# Editing an antibody Fv against a PilZ domain-containing protein

Target, from a Nitrospirota PilZ domain-containing protein: MEGRKHTRFAVQLPVSFSGDQLSDGGTILNVSAEGCAITSDTVVGVAVYLQLTMQLREREEPVQVDLAAVRWVSKSRFGVEFIKIRPEEGERLKKFVKVLESTT

Starting Fv: VH: QVQLQESGPGLVKPSETLSLTCTVSGGSVSDSDYFWGWIRQPPGKGLEWIGSILDEKDINYNPSLKSRVTISVDTSKNQFSLKMNSMTAADTAVYYCARQKFVTIDDDPGILVFFLDYWGQGTLVTVSS VL: QSALTQPPSVSGAPGQRVAISCTGSSANIRGGKSIHWYQQLPRTAPKLLIYGNSKRPSGVPDRFSGSQSGTSASLVITGLQPEDEADYFCQSNDGSAGGLVFGTGTKVTVL

Backbone model:
């Protein structure tokens, strides 16, 4: 696993992911402003690019990540780095992560 | 509007290394919205993707060429470059640089796709013994 | 494993309709699902004509249209013009690693 700029927080949140030849769902196991770990029955490869749709809060629109890169794979888990997030979506993600820092 | 211009030698000797540079104007090579790609076309033949670069962590190569290709970016000159080792007559082609866009086709939760929205004019590279 | 097959040539008279197929080599591959098309006029660089199967960039005439079904995509030119005489290439992504695969190319001849 690569070095991290921000602390990752343990969660269990729904996520959808899609590349050019796959689309599936999974569970986010941890998250930061820069990436997350996902578990899924679908196996992805290292250096795969994905679009993500993360359901961080039940009553809000999902947060979109336009481009993420798979950096590691271990069994049913894989980790991604967020490469491109639109500014509004990035702010929503940062706010969510700050709530995790302050309440847990 | 973005423009791309290839530069480099038109003639390379067999076994030597090709070095090409693409100068980007009207945009930034460090713009995270785009990858920057190299494509070649042997005379009278089809198109072959060589590789594309976003940054030093995200460089993608055609598996058939990967062992002898290096793509890099020089942000201070707003350029990206191709080096291809061990050139042979089979590598004679027009070499293009291009901007690679990624989008999610999102009419029903999307598929992430990559395509080339702007191309340079191309430069012919001949490998001559 | 994504080969994209196109007919080598198609032809039509001015004003006619021509269609160019682009077919993936495997049922698992979405080669026909996310197909982009390029026009290459003689001695020029390719130019993006259609992306995402059917989307036309600004400046591309509406007589060019694209569609996809199954593992196959189609580029249709209606009202064929002499300036449409060119090579046409389809392109898909090669797996999920950001790779690009081009079709074999189709020469359109205007009779």
């Amino acid at each position: 696993m690569e070095g991290r700029k921000h602390t990752r927080f343990a969660v269990q949140l729904p996520v959808s992911f899609s590349g050019d030849q796959l689309s599936d769902g999974g569970t986010i196991l941890n998250v930061s402003a820069e990436g997350c770990a996902i578990t899924s029955d679908t196996v992805v490869g290292v250096a795969v690019y994905l679009q993500l749709t993360m359901q961080l809060r039940e009553r809000e629109e999902p947060v979109q990540v336009d481009l993420a890169a798979v950096r590691w794979v271990s069994k049913s888990r894989f980790g991604v780095e967020f490469i491109k997030i639109r500014p509004e979506e990035g702010e929503r993600l940062k706010k969510f992560v700050k709530v995790l820092e302050s309440t847990t | 509007q973005v423009q791309l211009q290839e530069s480099g030698p038109g003639l390379v000797k067999p076994s030597e290394t090709l070095s090409l540079t693409c100068t980007v104007s009207g945009g930034s090579v460090s713009d995270s919205d785009y990858f920057w790609g190299w494509i070649r076309q042997p005379p009278g033949k089809g198109l072959e993707w060589i590789g594309s670069i976003l940054d030093e962590k995200d460089i993608n190569y055609n598996p058939s060429l990967k062992s002898r290709v290096t793509i890099s970016v020089d942000t201070s000159k707003n350029q990206f470059s191709l080096k291809m080792n061990s050139m042979t007559a089979a590598d004679t082609a027009v070499y293009y640089c291009a901007r690679q866009k990624f989008v999610t086709i999102d009419d029903d939760p999307g598929i992430l796709v990559f395509f080339l929205d702007y191309w340079g004019q191309g430069t012919l590279v001949t490998v001559s013994s | 494993q994504s080969a994209l097959t196109q007919p080598p040539s198609v032809s039509g008279a001015p004003g006619q309709r021509v269609a160019i197929s682009c077919t993936g080599s495997s049922a698992n591959i979405r080669g026909g699902k996310s197909i982009h098309w390029y026009q290459q006029l003689p001695r020029t660089a390719p130019k993006l004509l259609i992306y995402g199967n059917s989307k036309r960039p600004s400046g591309v005439p509406d007589r060019f249209s694209g569609s996809q079904s199954g593992t196959s995509a189609s580029l249709v030119i209606t009202g064929l013009q002499p300036e449409d005489e060119a090579d046409y290439f389809c392109q898909s992504n090669d797996g999920s690693a950001g790779g690009l695969v081009f079709g074999t190319g189709t020469k359109v001849t205007v009779l």

The site comprised target strands bearing Tyr49, Leu67, Arg71, Glu81 and Lys84, and a loop from Gly19 to Leu22. Heavy CDR1 and CDR2 lay against the strands, light CDR1 met the loop, and both CDR3s reached across the two.

Antibody residues are labelled heavy or light, and numbering is sequential along each chain. All structures and binding changes here were computed, not measured.

## Design 1: heavy S32D

Heavy S32D left predicted affinity about level and was not kept. Serine had only grazed target Lys84, whereas aspartate formed a salt bridge with it. Heavy Asp33 already paired with that lysine, so a second carboxylate may have added little.

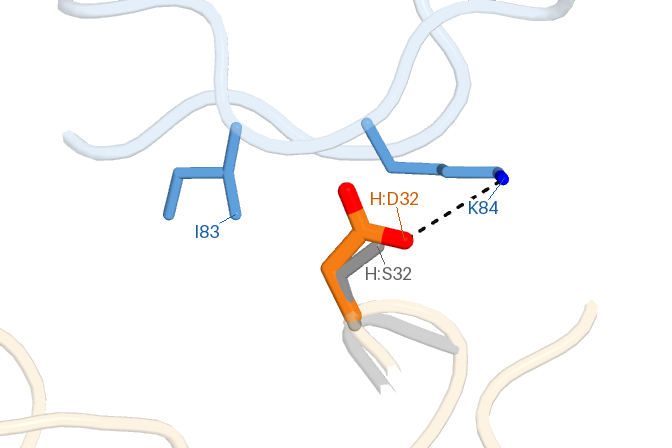
Heavy S32D, with the old side chain gray, the new one orange, and target Ile83 and Lys84 blue. These views use one predicted model apiece and draw its polar contacts as dashes; the text goes by what most predictions agree on, which may be fewer bonds.

## Design 2: heavy I111T

Heavy I111T scored alongside the starting design and was set aside. Isoleucine had rested against target Asp20; the smaller threonine only brushed it and Gly19. Heavy Asn60 also lost its packing against target Tyr49, at no evident net cost.

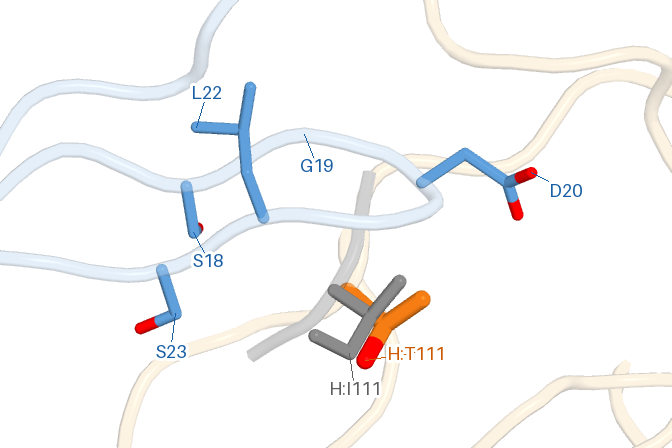
Heavy I111T beside target Ser18, Gly19, Asp20, Leu22 and Ser23.

## Design 3: heavy S32D, light S34T, light N93R

Heavy S32D with light S34T and N93R outperformed the start in silico and became the working design. Heavy Asp32 again bridged to target Lys84, and light Thr34 just reached target Asp20, where serine had made no lasting contact. Light Arg93 still packed against Asp20 but lost the backbone hydrogen bond to target Gln21, while heavy Leu112 came off target Leu67. A positive charge near the acidic loop may have helped, but the gain cannot be assigned to one edit.

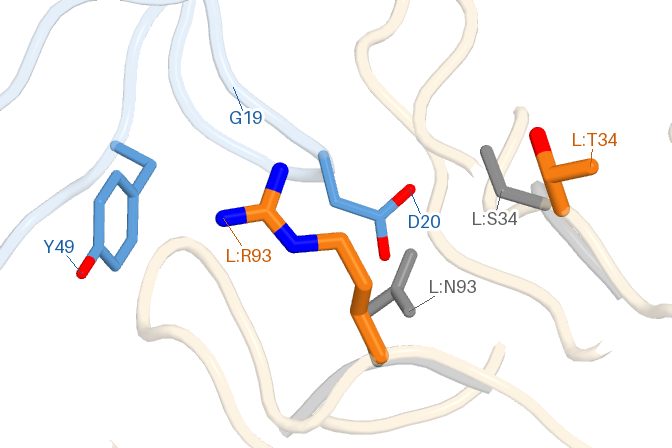
Light N93R and S34T with target Gly19, Asp20 and Tyr49.

## Design 4: heavy I111T

On this background, heavy I111T raised predicted affinity and was carried forward. Here isoleucine only skimmed target Ser18 to Asp20, while threonine settled against Asp20. A small polar residue plausibly suited this loop, though its benefit depended on the surrounding sequence.

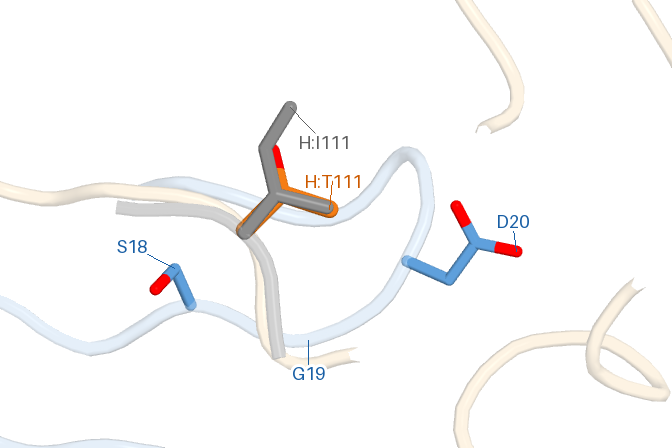
Heavy I111T with target Ser18, Gly19 and Asp20.

## Design 5: heavy D58M

Heavy D58M was predicted to destabilize the complex severely and was rejected. Aspartate had hydrogen-bonded to target Tyr49 and paired with Arg71. Methionine offered only packing, against target Tyr49, Ala69 and Ile83, and other losses included the salt bridge from heavy Lys57 to target Glu81. Added hydrophobic surface apparently could not replace this polar network.

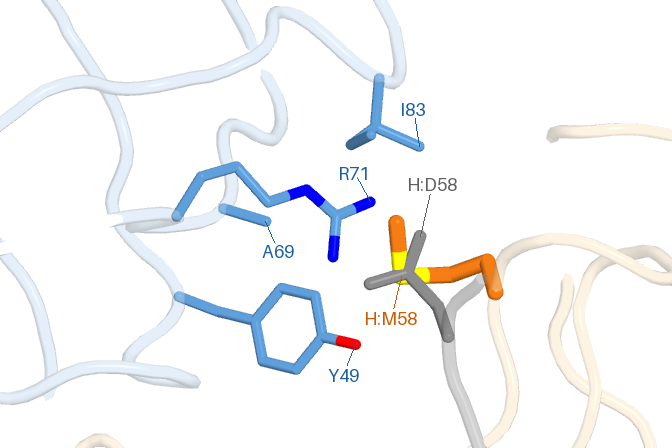
Heavy D58M among target Tyr49, Ala69, Arg71 and Ile83.

## Design 6: heavy L112F

With heavy L112F, predicted affinity fell sharply, so leucine stayed. It had nestled against target Gly19, Tyr49 and Leu50, making a main-chain hydrogen bond with Gly19. Phenylalanine lay against target Gln51 and Leu67 instead, and heavy Phe35, Asn60 and Thr104 lost packing contacts. The ring was probably too bulky for leucine's niche.

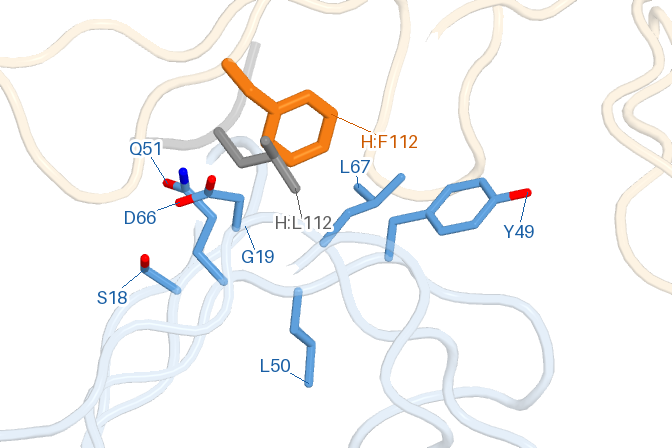
Heavy L112F with target Gly19, Tyr49, Leu50, Gln51 and Leu67.

## Design 7: light S96N

Light S96N scored above the working design and was adopted. Asparagine preserved serine's hydrogen bonds to the backbone of target Asp20 and Tyr49, and added packing against Gly19 and Leu22. Light Lys33 and Thr34 also gained hydrogen bonds to target Asp20, suggesting that the light chain now seated better on the loop.

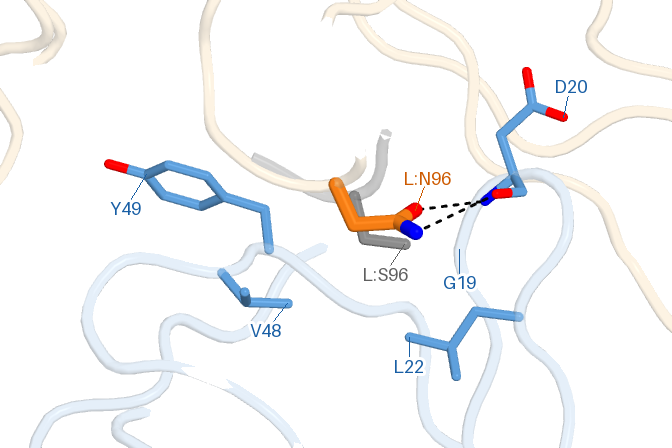
Light S96N near target Gly19, Asp20, Leu22, Val48 and Tyr49.

## Design 8: heavy G110S, light G31A, light R93Y

Heavy G110S with light G31A and R93Y underperformed in silico and was dropped. Heavy Ser110 lost glycine's backbone hydrogen bond to target Ser18. Light Arg93, which by now bonded to the backbone of target Tyr49, gave way to a tyrosine lying against Asp20. Light Ala31 and heavy Thr111 gained hydrogen bonds to the target loop, seemingly too little compensation; which edit did the harm was unresolved.

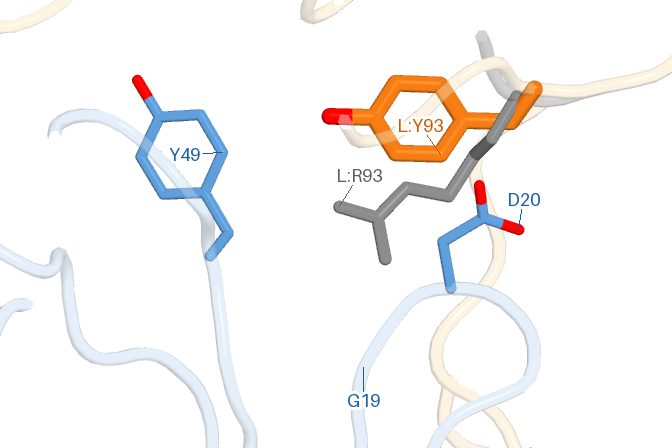
Light R93Y with target Gly19, Asp20 and Tyr49.

## Design 9: heavy L112F

Heavy L112F, now alongside light Asn96, scored far below the working design and was discarded. This time the ring retained leucine's contacts with target Tyr49, Leu50 and Leu67 and added Gln51. Yet the packing and main-chain bond to target Gly19 vanished again, as did packing by heavy Phe35 and Asn60, reinforcing the suspicion of crowding.

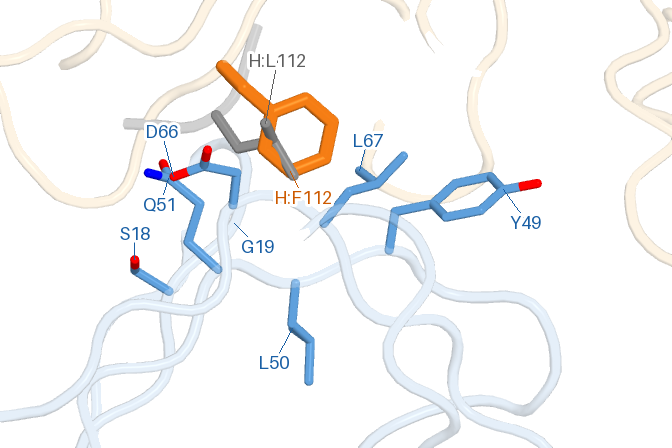
Heavy L112F amid target Gly19, Tyr49, Leu50, Gln51 and Leu67.

## Design 10: heavy K57Y, heavy N60Y, light G32H

The design combining heavy K57Y and N60Y with light G32H was expected to be a much weaker binder and went no further. Heavy Tyr57 forfeited lysine's salt bridge to target Glu81 and scarcely reached Arg71. Heavy Tyr60 still bonded to target Tyr49 and added packing against Ala47, but heavy Asp58 stopped packing against Tyr49. Light His32 kept the backbone bond to target Gln21. The lost charge pair was a plausible, though unisolated, cause.

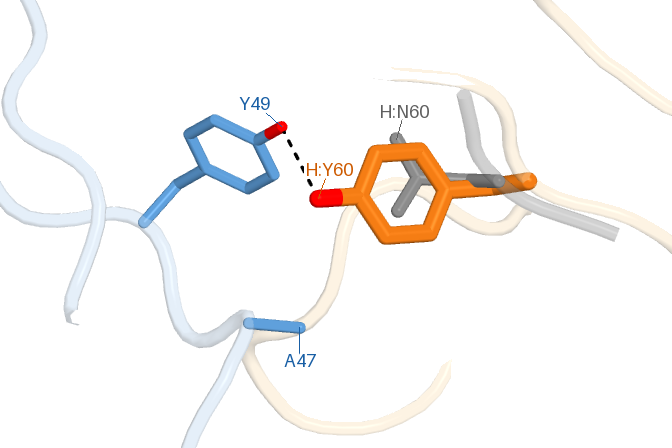
Heavy N60Y beside target Ala47 and Tyr49.

## Design 11: heavy G110D

Predicted affinity hardly moved with heavy G110D, and glycine was retained. The backbone hydrogen bond to target Ser18 survived, so this position could apparently accept a side chain, although the carboxylate found no partner.

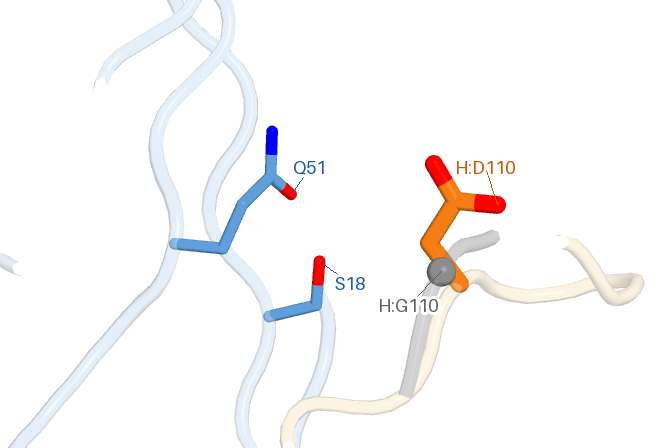
Heavy G110D near target Ser18 and Gln51.

## Design 12: heavy D32E, heavy F114Y, light G32R

Together, heavy D32E, heavy F114Y and light G32R greatly underperformed in silico, and none was kept. Heavy Glu32 maintained the salt bridge to target Lys84. However, heavy Tyr114 largely lost phenylalanine's packing against target Tyr49 and Leu67, light Arg32 lost the backbone bond to target Gln21, and light Lys33 and Thr34 released target Asp20. Disruption of either the hydrophobic patch or the loop contacts could have been responsible.

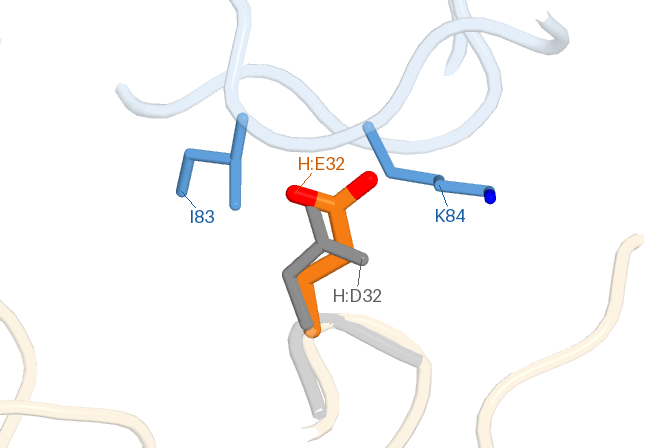
Heavy D32E with target Ile83 and Lys84.

## Design 13: light N96F

Light N96F lowered predicted affinity, so asparagine remained. The ring kept the main-chain bond to target Tyr49 and packed more widely, reaching Phe17, Val44, Val48 and Leu50. But hydrogen bonds to the target Asp20 backbone disappeared from both this position and light Lys33. These perhaps mattered more than the extra packing or the new bonds from heavy Thr111 to the loop.

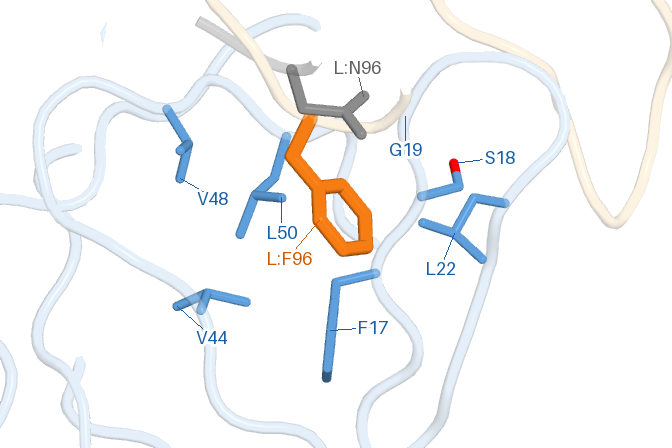
Light N96F among target Phe17, Leu22, Val44, Val48 and Leu50.

## Design 14: heavy F114N

Heavy F114N scored below the working design and was not adopted. Phenylalanine had covered target Tyr49 and Leu67; the small, polar asparagine made no persistent contact. Heavy Asp32, Phe35 and Leu54 also lost contacts, as though the ring had helped position its neighbours.

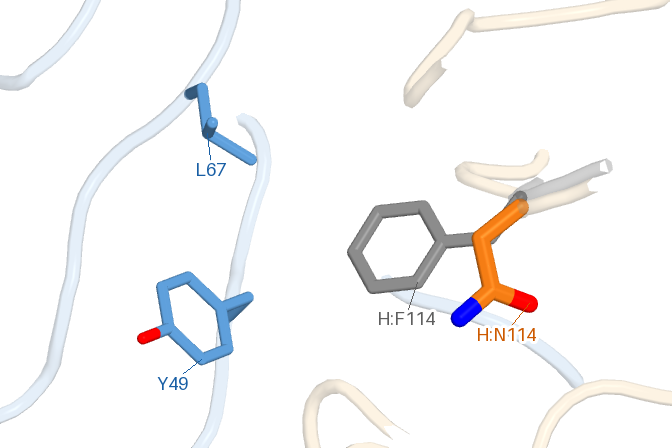
Heavy F114N with target Tyr49 and Leu67.

## The final design

Design 7 was the overall best, carrying heavy S32D and I111T and light S34T, N93R and S96N. It was expected to be a far stronger binder than the start, and its interface was modelled with confidence.

Final Fv: VH: QVQLQESGPGLVKPSETLSLTCTVSGGSVSDDDYFWGWIRQPPGKGLEWIGSILDEKDINYNPSLKSRVTISVDTSKNQFSLKMNSMTAADTAVYYCARQKFVTIDDDPGTLVFFLDYWGQGTLVTVSS VL: QSALTQPPSVSGAPGQRVAISCTGSSANIRGGKTIHWYQQLPRTAPKLLIYGNSKRPSGVPDRFSGSQSGTSASLVITGLQPEDEADYFCQSRDGNAGGLVFGTGTKVTVL

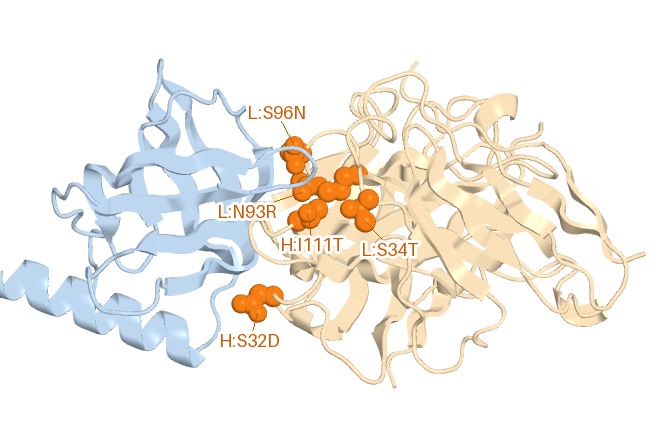
The final complex, with the target pale blue, the antibody pale orange, and side chains that differ from the start as orange spheres.

## What this target wants

The predictions favored a closely fitted hydrophobic centre on target Tyr49 and Leu67, formed by heavy Phe35, Phe114 and Leu112, with the leucine's backbone bonded to target Gly19. Around it they favored complementary charges: heavy Asp58 for target Arg71, heavy Lys57 for target Glu81, and heavy Asp32 and Asp33 for target Lys84, although adding Asp32 alone was neutral.

At the loop around target Asp20, they favored modest polar side chains: light Asn96 and, in the edited background, heavy Thr111. Light Thr34 and Arg93 were supported only as part of a group.

They argued against phenylalanine at heavy 112 or light 96, methionine at heavy 58 and asparagine at heavy 114. Extra packing bought at the expense of hydrogen bonds or salt bridges was repeatedly predicted to be a poor trade.